The target, thymidylate synthase from Phyllobacteriaceae (possibly a single domain), has the sequence: MQQRVYAVASKDIVFESFDGEAVVLDLSSGKYFGFSDSGSRVWQALSSGVATEALVGAAAGAAKTSLADLESFVARLLDFGLLAPAETPAQPLSGELSAALAASNEPLKVDVHDDLADLIIVDPIHEVEEPLGWPAVKQA

The starting binder, a nanobody, has the sequence: QLQLVESGGGLVQAGGSMRLSCAASGTVLFYAMGWHRQAPGKQRELVAKIDIQGTAYDDSVKGRFTISRDNTKNTVYLQMNSLKVEDTAVYYCAATRITNRRHEYWGQGTQVTVSS

Computed backbone of the complex, before any changes:
């Protein structure tokens, strides 16, 4: 069976996880990327060299992750320039990451943030009241 | 858990300059960082913020204050030039993750006093 393995696309793609939530930065473009809970887990697996095929059937919410869902998600990561195909041997999916994915209640999702206007619109008269700090980011 | 420690405050004459520092216990690259200030009898106000995508300033400090960061030292700076008496306040460093607003961290504050 073919095993499709990926790697982080370049040295300009940096990422960190906090409390299981992945954030990816593209230093060359200034874009950053957030994920659903399941998206964070799949990102962690793929970026560490787990083959796409090893993730088939992992639970994400009420439904098992299909190969089609994974292929669509990977296609988005490739289009964003976050991953690239790799020739390295496939790594096993850890039991911890598998269990975290199975516990997720969200579908696979990745969001891009490239609108500097959200950072510039802070006006002390209008925006200082927010207990979360920065101006509200409108999802689009 | 990110910890923030401010330094660099003190007494300065009007028209002078001062640089505040905010040392973080971990990487600041994945955070929106900001400086807030609170003058006696006033509400705390955002002064400047910075993340990977850029910087923003309150109108009252534009052209006088510059926020910057050194990712290798996990430190955020506020360069304050052309200081005015009305800039007198306690200055606080704050941080929020750039994609998740559930985590807000504050330093203890540093006093800036601008005398005439």

The site has two parts. Target strands present V14, F18, V23, L25 and Y32 to the nanobody's CDR loops, while helical segments present L119 and W134 to CDR2 and the framework. Numbering runs sequentially along each chain and follows no antibody scheme. Every structure and binding effect described here is a computed prediction, not a measurement. Each mutant is built on the incumbent, the best design so far, and compared with it.

R101W/R102N, in CDR3, scores level with the starting design, which stays the incumbent. Neither arginine has a steady partner on the target, so there is apparently little to lose. The mutant cannot be placed reliably, leaving any new contacts unknown.

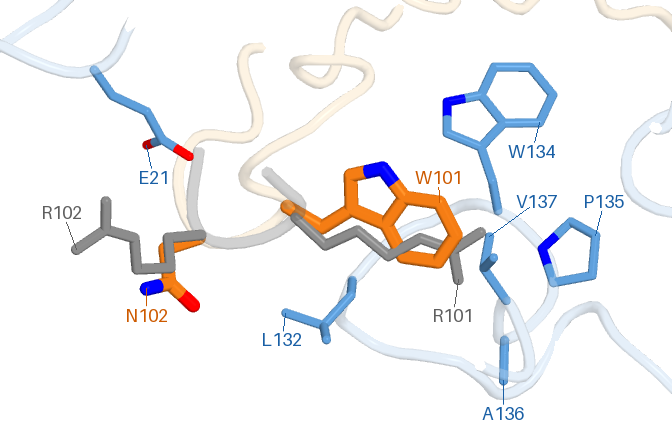
R101W/R102N laid onto the starting pose near target E21 and W134, with old side chains gray, new ones orange and target residues blue. Here and below, any dashes link polar atoms that lie close in one sampled model; the description keeps to bonds found in a majority of the models.

K49V, in CDR2, scores above the incumbent and replaces it. The lysine lies against target W134, whereas valine, in a shifted pose, also reaches L116 and I120. A compact nonpolar group plausibly suits this hydrophobic patch, although the gain may also come from new contacts elsewhere, including framework H36 with target W134.

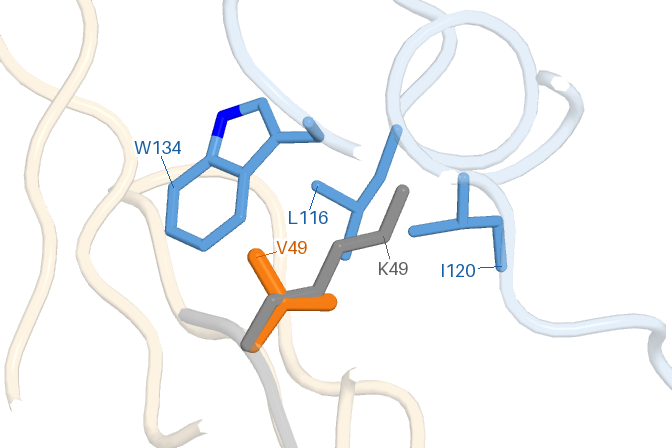
K49V with target L116, I120 and W134, the old binder laid onto the new pose.

The CDR3 mutant R97S/R102I scores below the incumbent. Binder R97 rests on target F18 and forms a salt bridge with E21, while R102 has no lasting contact. Serine lacks arginine's reach and charge, a likely cost, but the substitutions come together and the mutant's pose is uncertain.

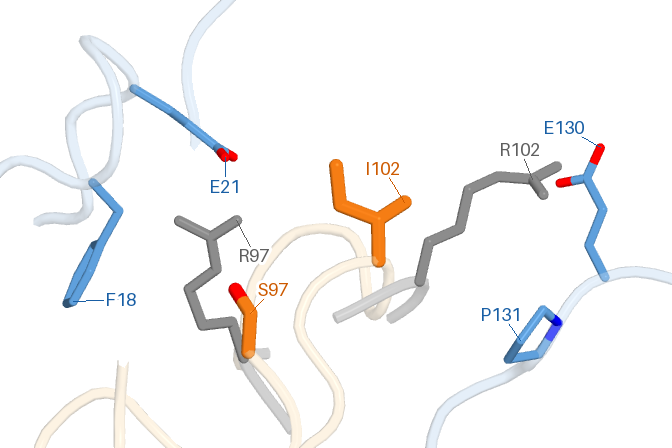
R97S/R102I laid onto the earlier pose, with target F18, E21, E130 and P131.

I52L/T96I scores above the incumbent and is carried forward. In CDR2, leucine keeps target L25 and G30 but gives up L27 and Y32. In CDR3, isoleucine retains threonine's contact with target W134 and adds L119, so removing a hydroxyl may suit these nonpolar neighbors. The pose also shifts, bringing binder W106 onto W134, and neither substitution can be credited alone.

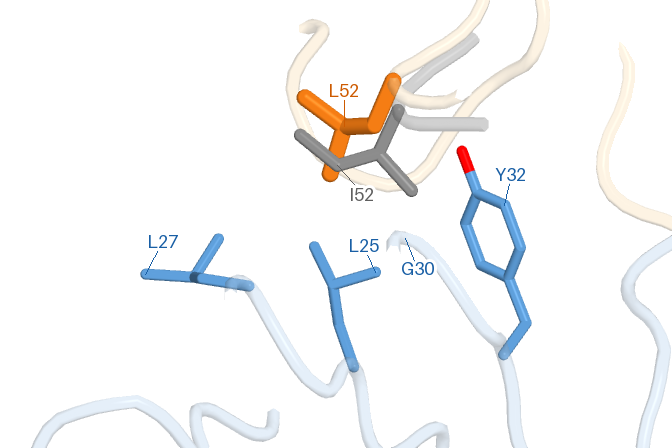
I52L beside target L25, L27, G30 and Y32.

The reversion V49K scores about even, and valine stays. Lysine still touches target I120 and W134 but loses L116 as the pose moves. Its long hydrocarbon stem may stand in for valine, whose earlier advantage seems to depend on the surrounding design.

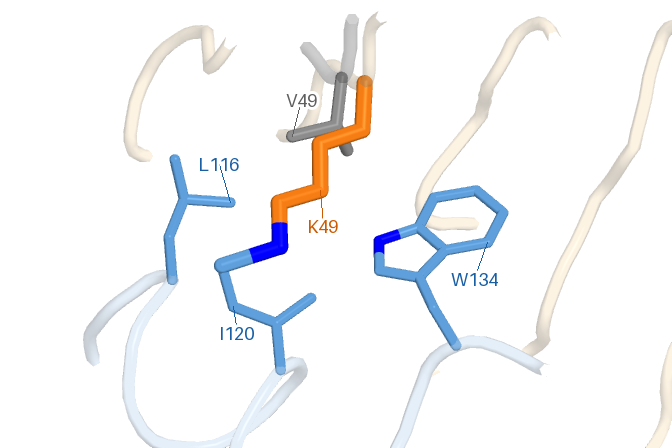
V49K beside target L116, I120 and W134.

With A32V/I98L the score rises above the incumbent's, and both substitutions are kept. In CDR1, an alanine that only grazes target L119 and W134 becomes a valine seated on W134. In CDR3, a scarcely engaged isoleucine becomes a leucine lying against target Y32. The pose adjusts, and binder Q53 gains hydrogen bonds to the target backbone at H113, D115 and L116. Closer fit on both parts of the site is a reasonable explanation.

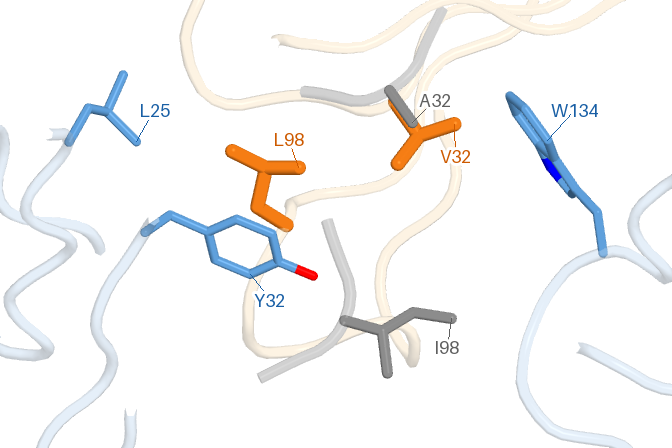
A32V/I98L with target L25, Y32 and W134, the old binder laid onto the new pose.

L29F/V49P scores below the incumbent. In CDR1, phenylalanine turns a marginal contact with target L25 into a full one, and its backbone hydrogen-bonds to Y32. Proline trades valine's contact with target W134 for L116, and binder Q53 loses its bond to target H113. Proline may strain the CDR2 backbone, though the pairing hides which substitution is responsible.

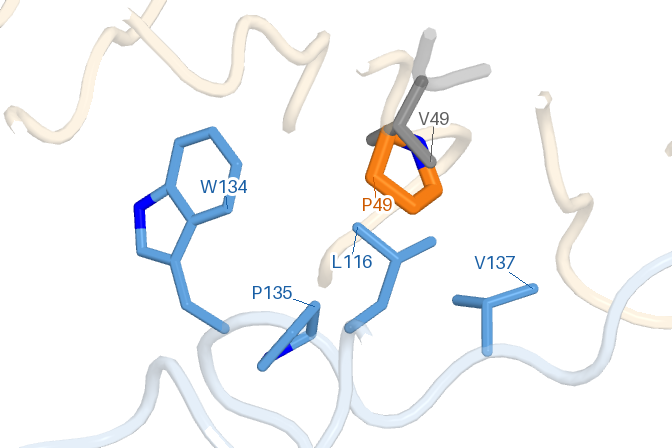
V49P among target L116, W134, P135 and V137.

F30M, a single substitution in CDR1, also falls below the incumbent. The phenylalanine spreads across target V14, F15, E16, F18, V23 and L25. Methionine keeps most of this patch but misses V23, and binder Q53 loses its bond to target L116. Despite gains elsewhere, a flexible chain seems a poorer cover for these strands than a broad, rigid ring.

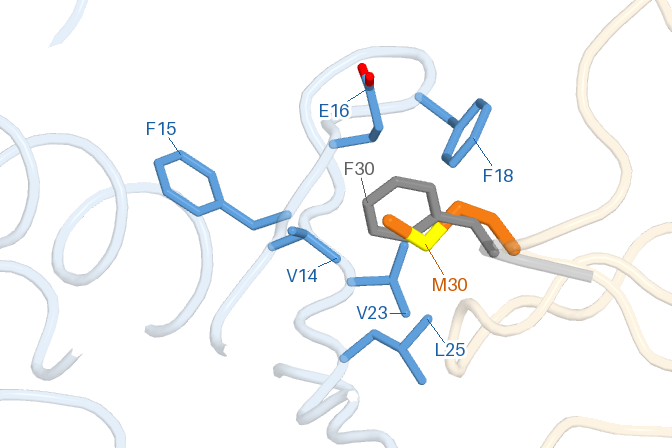
F30M against target V14, F15, E16, F18, V23 and L25.

T99E scores far below the incumbent. This CDR3 threonine sits against target V23, Y32 and G34, and the mutant has no dependable pose. A longer, charged side chain is probably hard to accommodate on that uncharged surface, particularly with target E21 nearby.

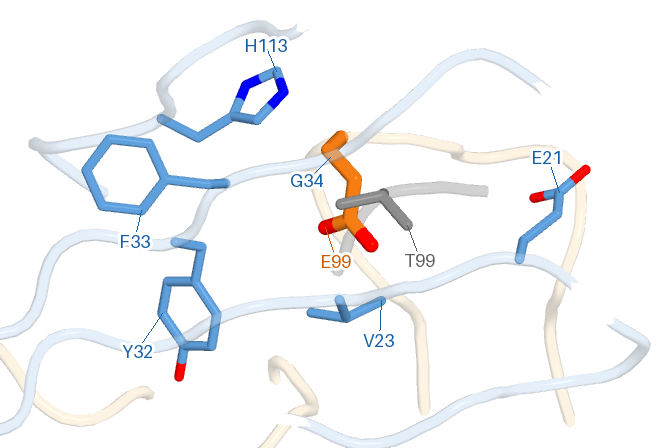
T99E near target E21, V23, Y32 and G34.

L52I/T99G scores above the incumbent and succeeds it. The restored isoleucine regains target L27 alongside L25 and G30. Glycine gives up threonine's packing and only brushes target E21, V23 and Y32, while binder R97 gains a salt bridge to target E16 and binder V32 reaches target L119. Glycine may let CDR3 settle more comfortably, but its effect is not separated from that of isoleucine.

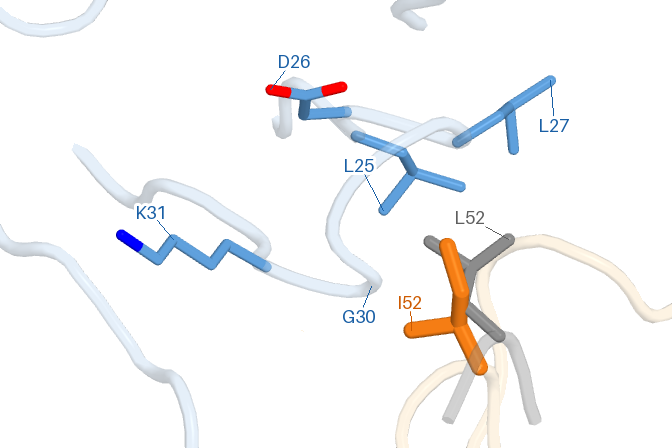
L52I beside target L25, L27 and G30.

R97V/G99H scores below the new incumbent. Valine keeps target F18 but cannot form arginine's salt bridge to E16. Histidine engages much more than glycine does, touching target Y32, G34 and D111 and hydrogen-bonding to H113. Yet binder N100 loses its backbone bond to target E21, and binder R101 and H103 lose packing. The local gains apparently fail to repay the losses along the loop.

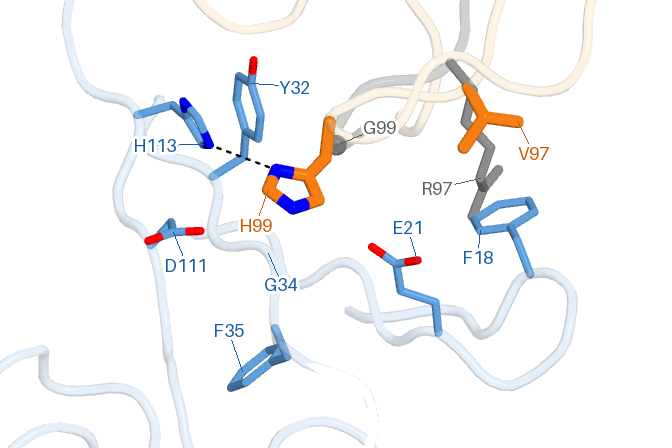
R97V/G99H with target F18, E21, Y32, G34, D111 and H113.

F30K/G99V drops far below the incumbent. The mutant cannot be positioned with confidence, so only the old contacts offer clues. Lysine puts a charge where the ring covers target V14, V23 and L25, and valine adds branched bulk where glycine barely meets the target. The first fits the result of F30M, but either could contribute.

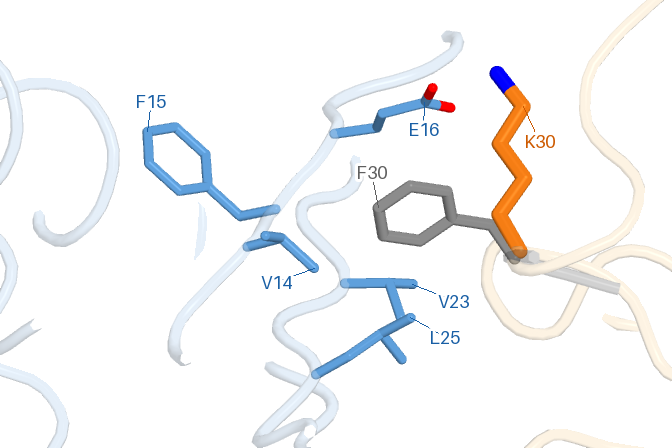
F30K laid onto the earlier pose, with target V14, F15, E16, V23 and L25.

V49K, in this later background, again scores on a par with the incumbent and is not kept. Valine here touches target L116, whereas lysine, in a shifted pose, lies against L132 and hydrogen-bonds to the backbone of G133. The position appears to allow alternative arrangements of similar worth.

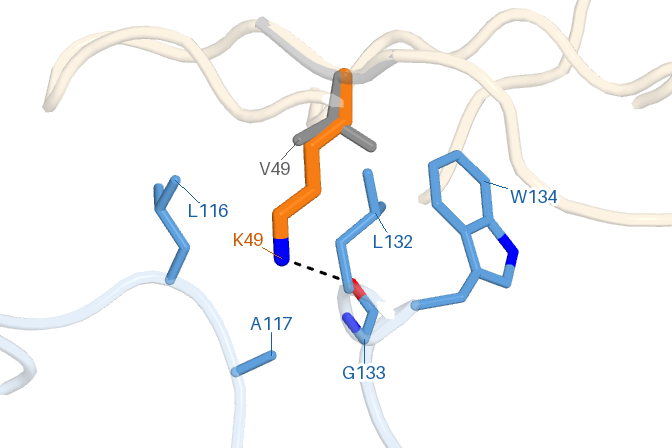
V49K with target L116, L132, G133 and W134, the old binder laid onto the new pose.

L29I scores above the incumbent and takes its place. The local contacts do not explain this, since leucine touches target L25 and L27 and isoleucine only L25. The pose shifts, however: binder T27 hydrogen-bonds to target E16, binder F30 recovers target F18, and binder Q53 bonds to the backbone of target G30. Other contacts lapse, including the salt bridge from binder R97 to E16, so the benefit may lie in the overall seating.

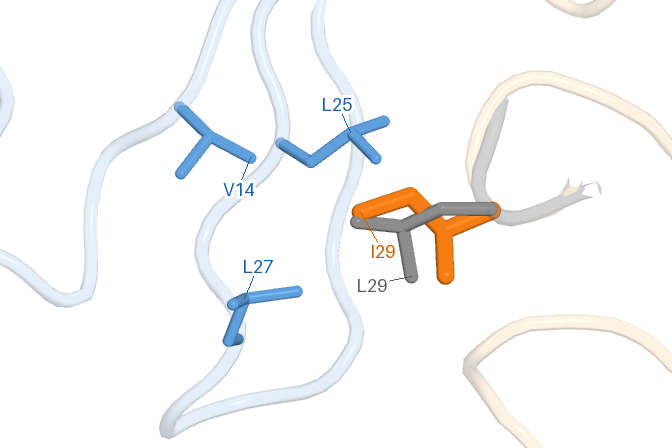
L29I near target V14, L25 and L27.

Shortening a CDR3 side chain with L98V gives a score below the incumbent's. Both residues touch target Y32, but binder Q53 loses contact with target D115 and binder N100 loses its hydrogen bond to target D111. Leucine's shape may help hold the loops where these polar contacts can form.

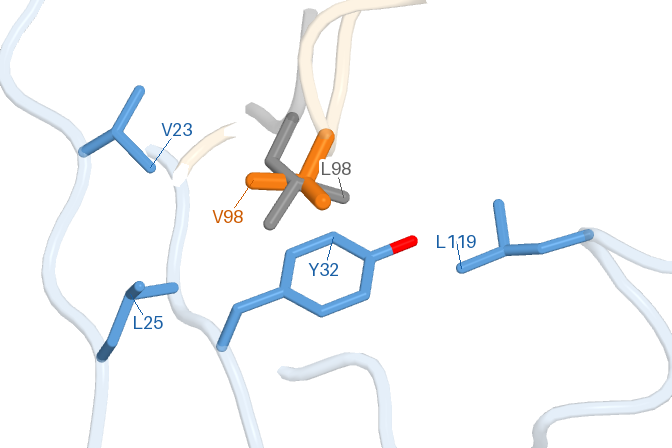
L98V among target V23, L25, Y32 and L119.

The CDR3 pair A94R/N100K scores below the incumbent. Alanine lies against target W134, whereas arginine finds no stable partner. In the shifted pose, lysine keeps the backbone bond to target E21 and adds a salt bridge to E106, but forfeits asparagine's packing on G34 and hydrogen bonds to D111 and the F35 backbone. The new charge pair seems insufficient compensation for what the two positions lose.

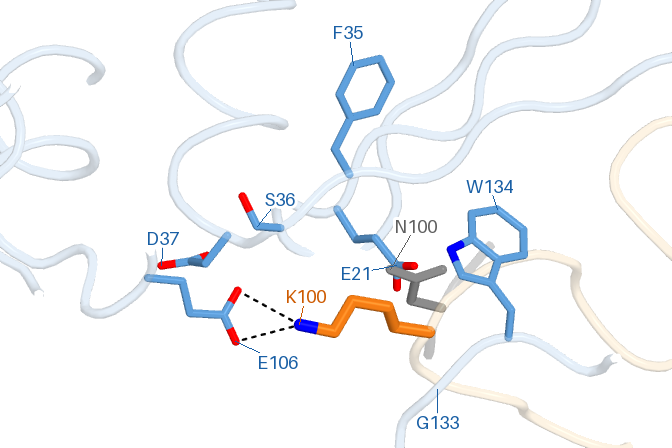
N100K with target E21, F35, S36, D37 and E106.

The best design is therefore the L29I mutant. It carries L29I/A32V/K49V/T96I/I98L/T99G relative to the start, scores far above it and has a confidently predicted interface.

Its sequence is: QLQLVESGGGLVQAGGSMRLSCAASGTVIFYVMGWHRQAPGKQRELVAVIDIQGTAYDDSVKGRFTISRDNTKNTVYLQMNSLKVEDTAVYYCAAIRLGNRRHEYWGQGTQVTVSS

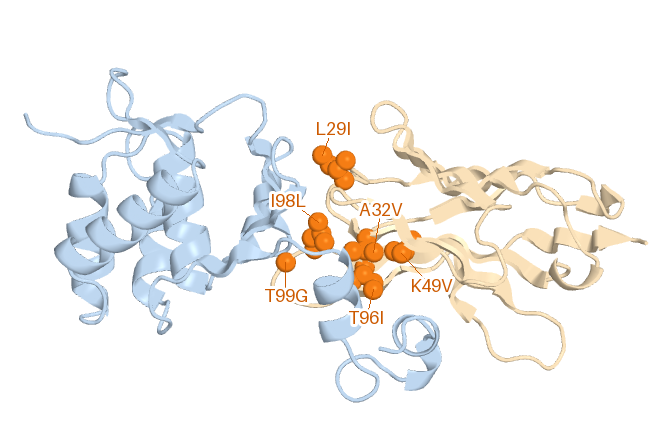
The final complex, with the target pale blue, the binder pale orange and side chains that differ from the start as orange spheres.

The predictions favor a binder that covers both hydrophobic parts of this target. On the strands, that means the aromatic ring of binder F30 over the patch around target V14 and V23, isoleucines at binder positions 29 and 52 against target L25, and leucine at 98 against target Y32. On the helical side, target W134 is surrounded by small or branched nonpolar residues at binder positions 32, 94 and 96, together with framework H36, L46 and W106. Binder position 49 is more tolerant, accepting valine or lysine in the later designs.

Polar contacts complete the favored interface. Binder Q53 hydrogen-bonds to the target backbone, R97 pairs with target D19 and E21, and N100 bonds to target E21, F35 and D111, with glycine beside it at 99. The predictions disfavor replacing the ring at binder position 30, shortening the leucine at 98 and, especially, placing glutamate at 99. Proline at 49, phenylalanine at 29, histidine or valine at 99, long basic residues at 94 and 100, and loss of R97 are also suspect, though each is seen only alongside another substitution.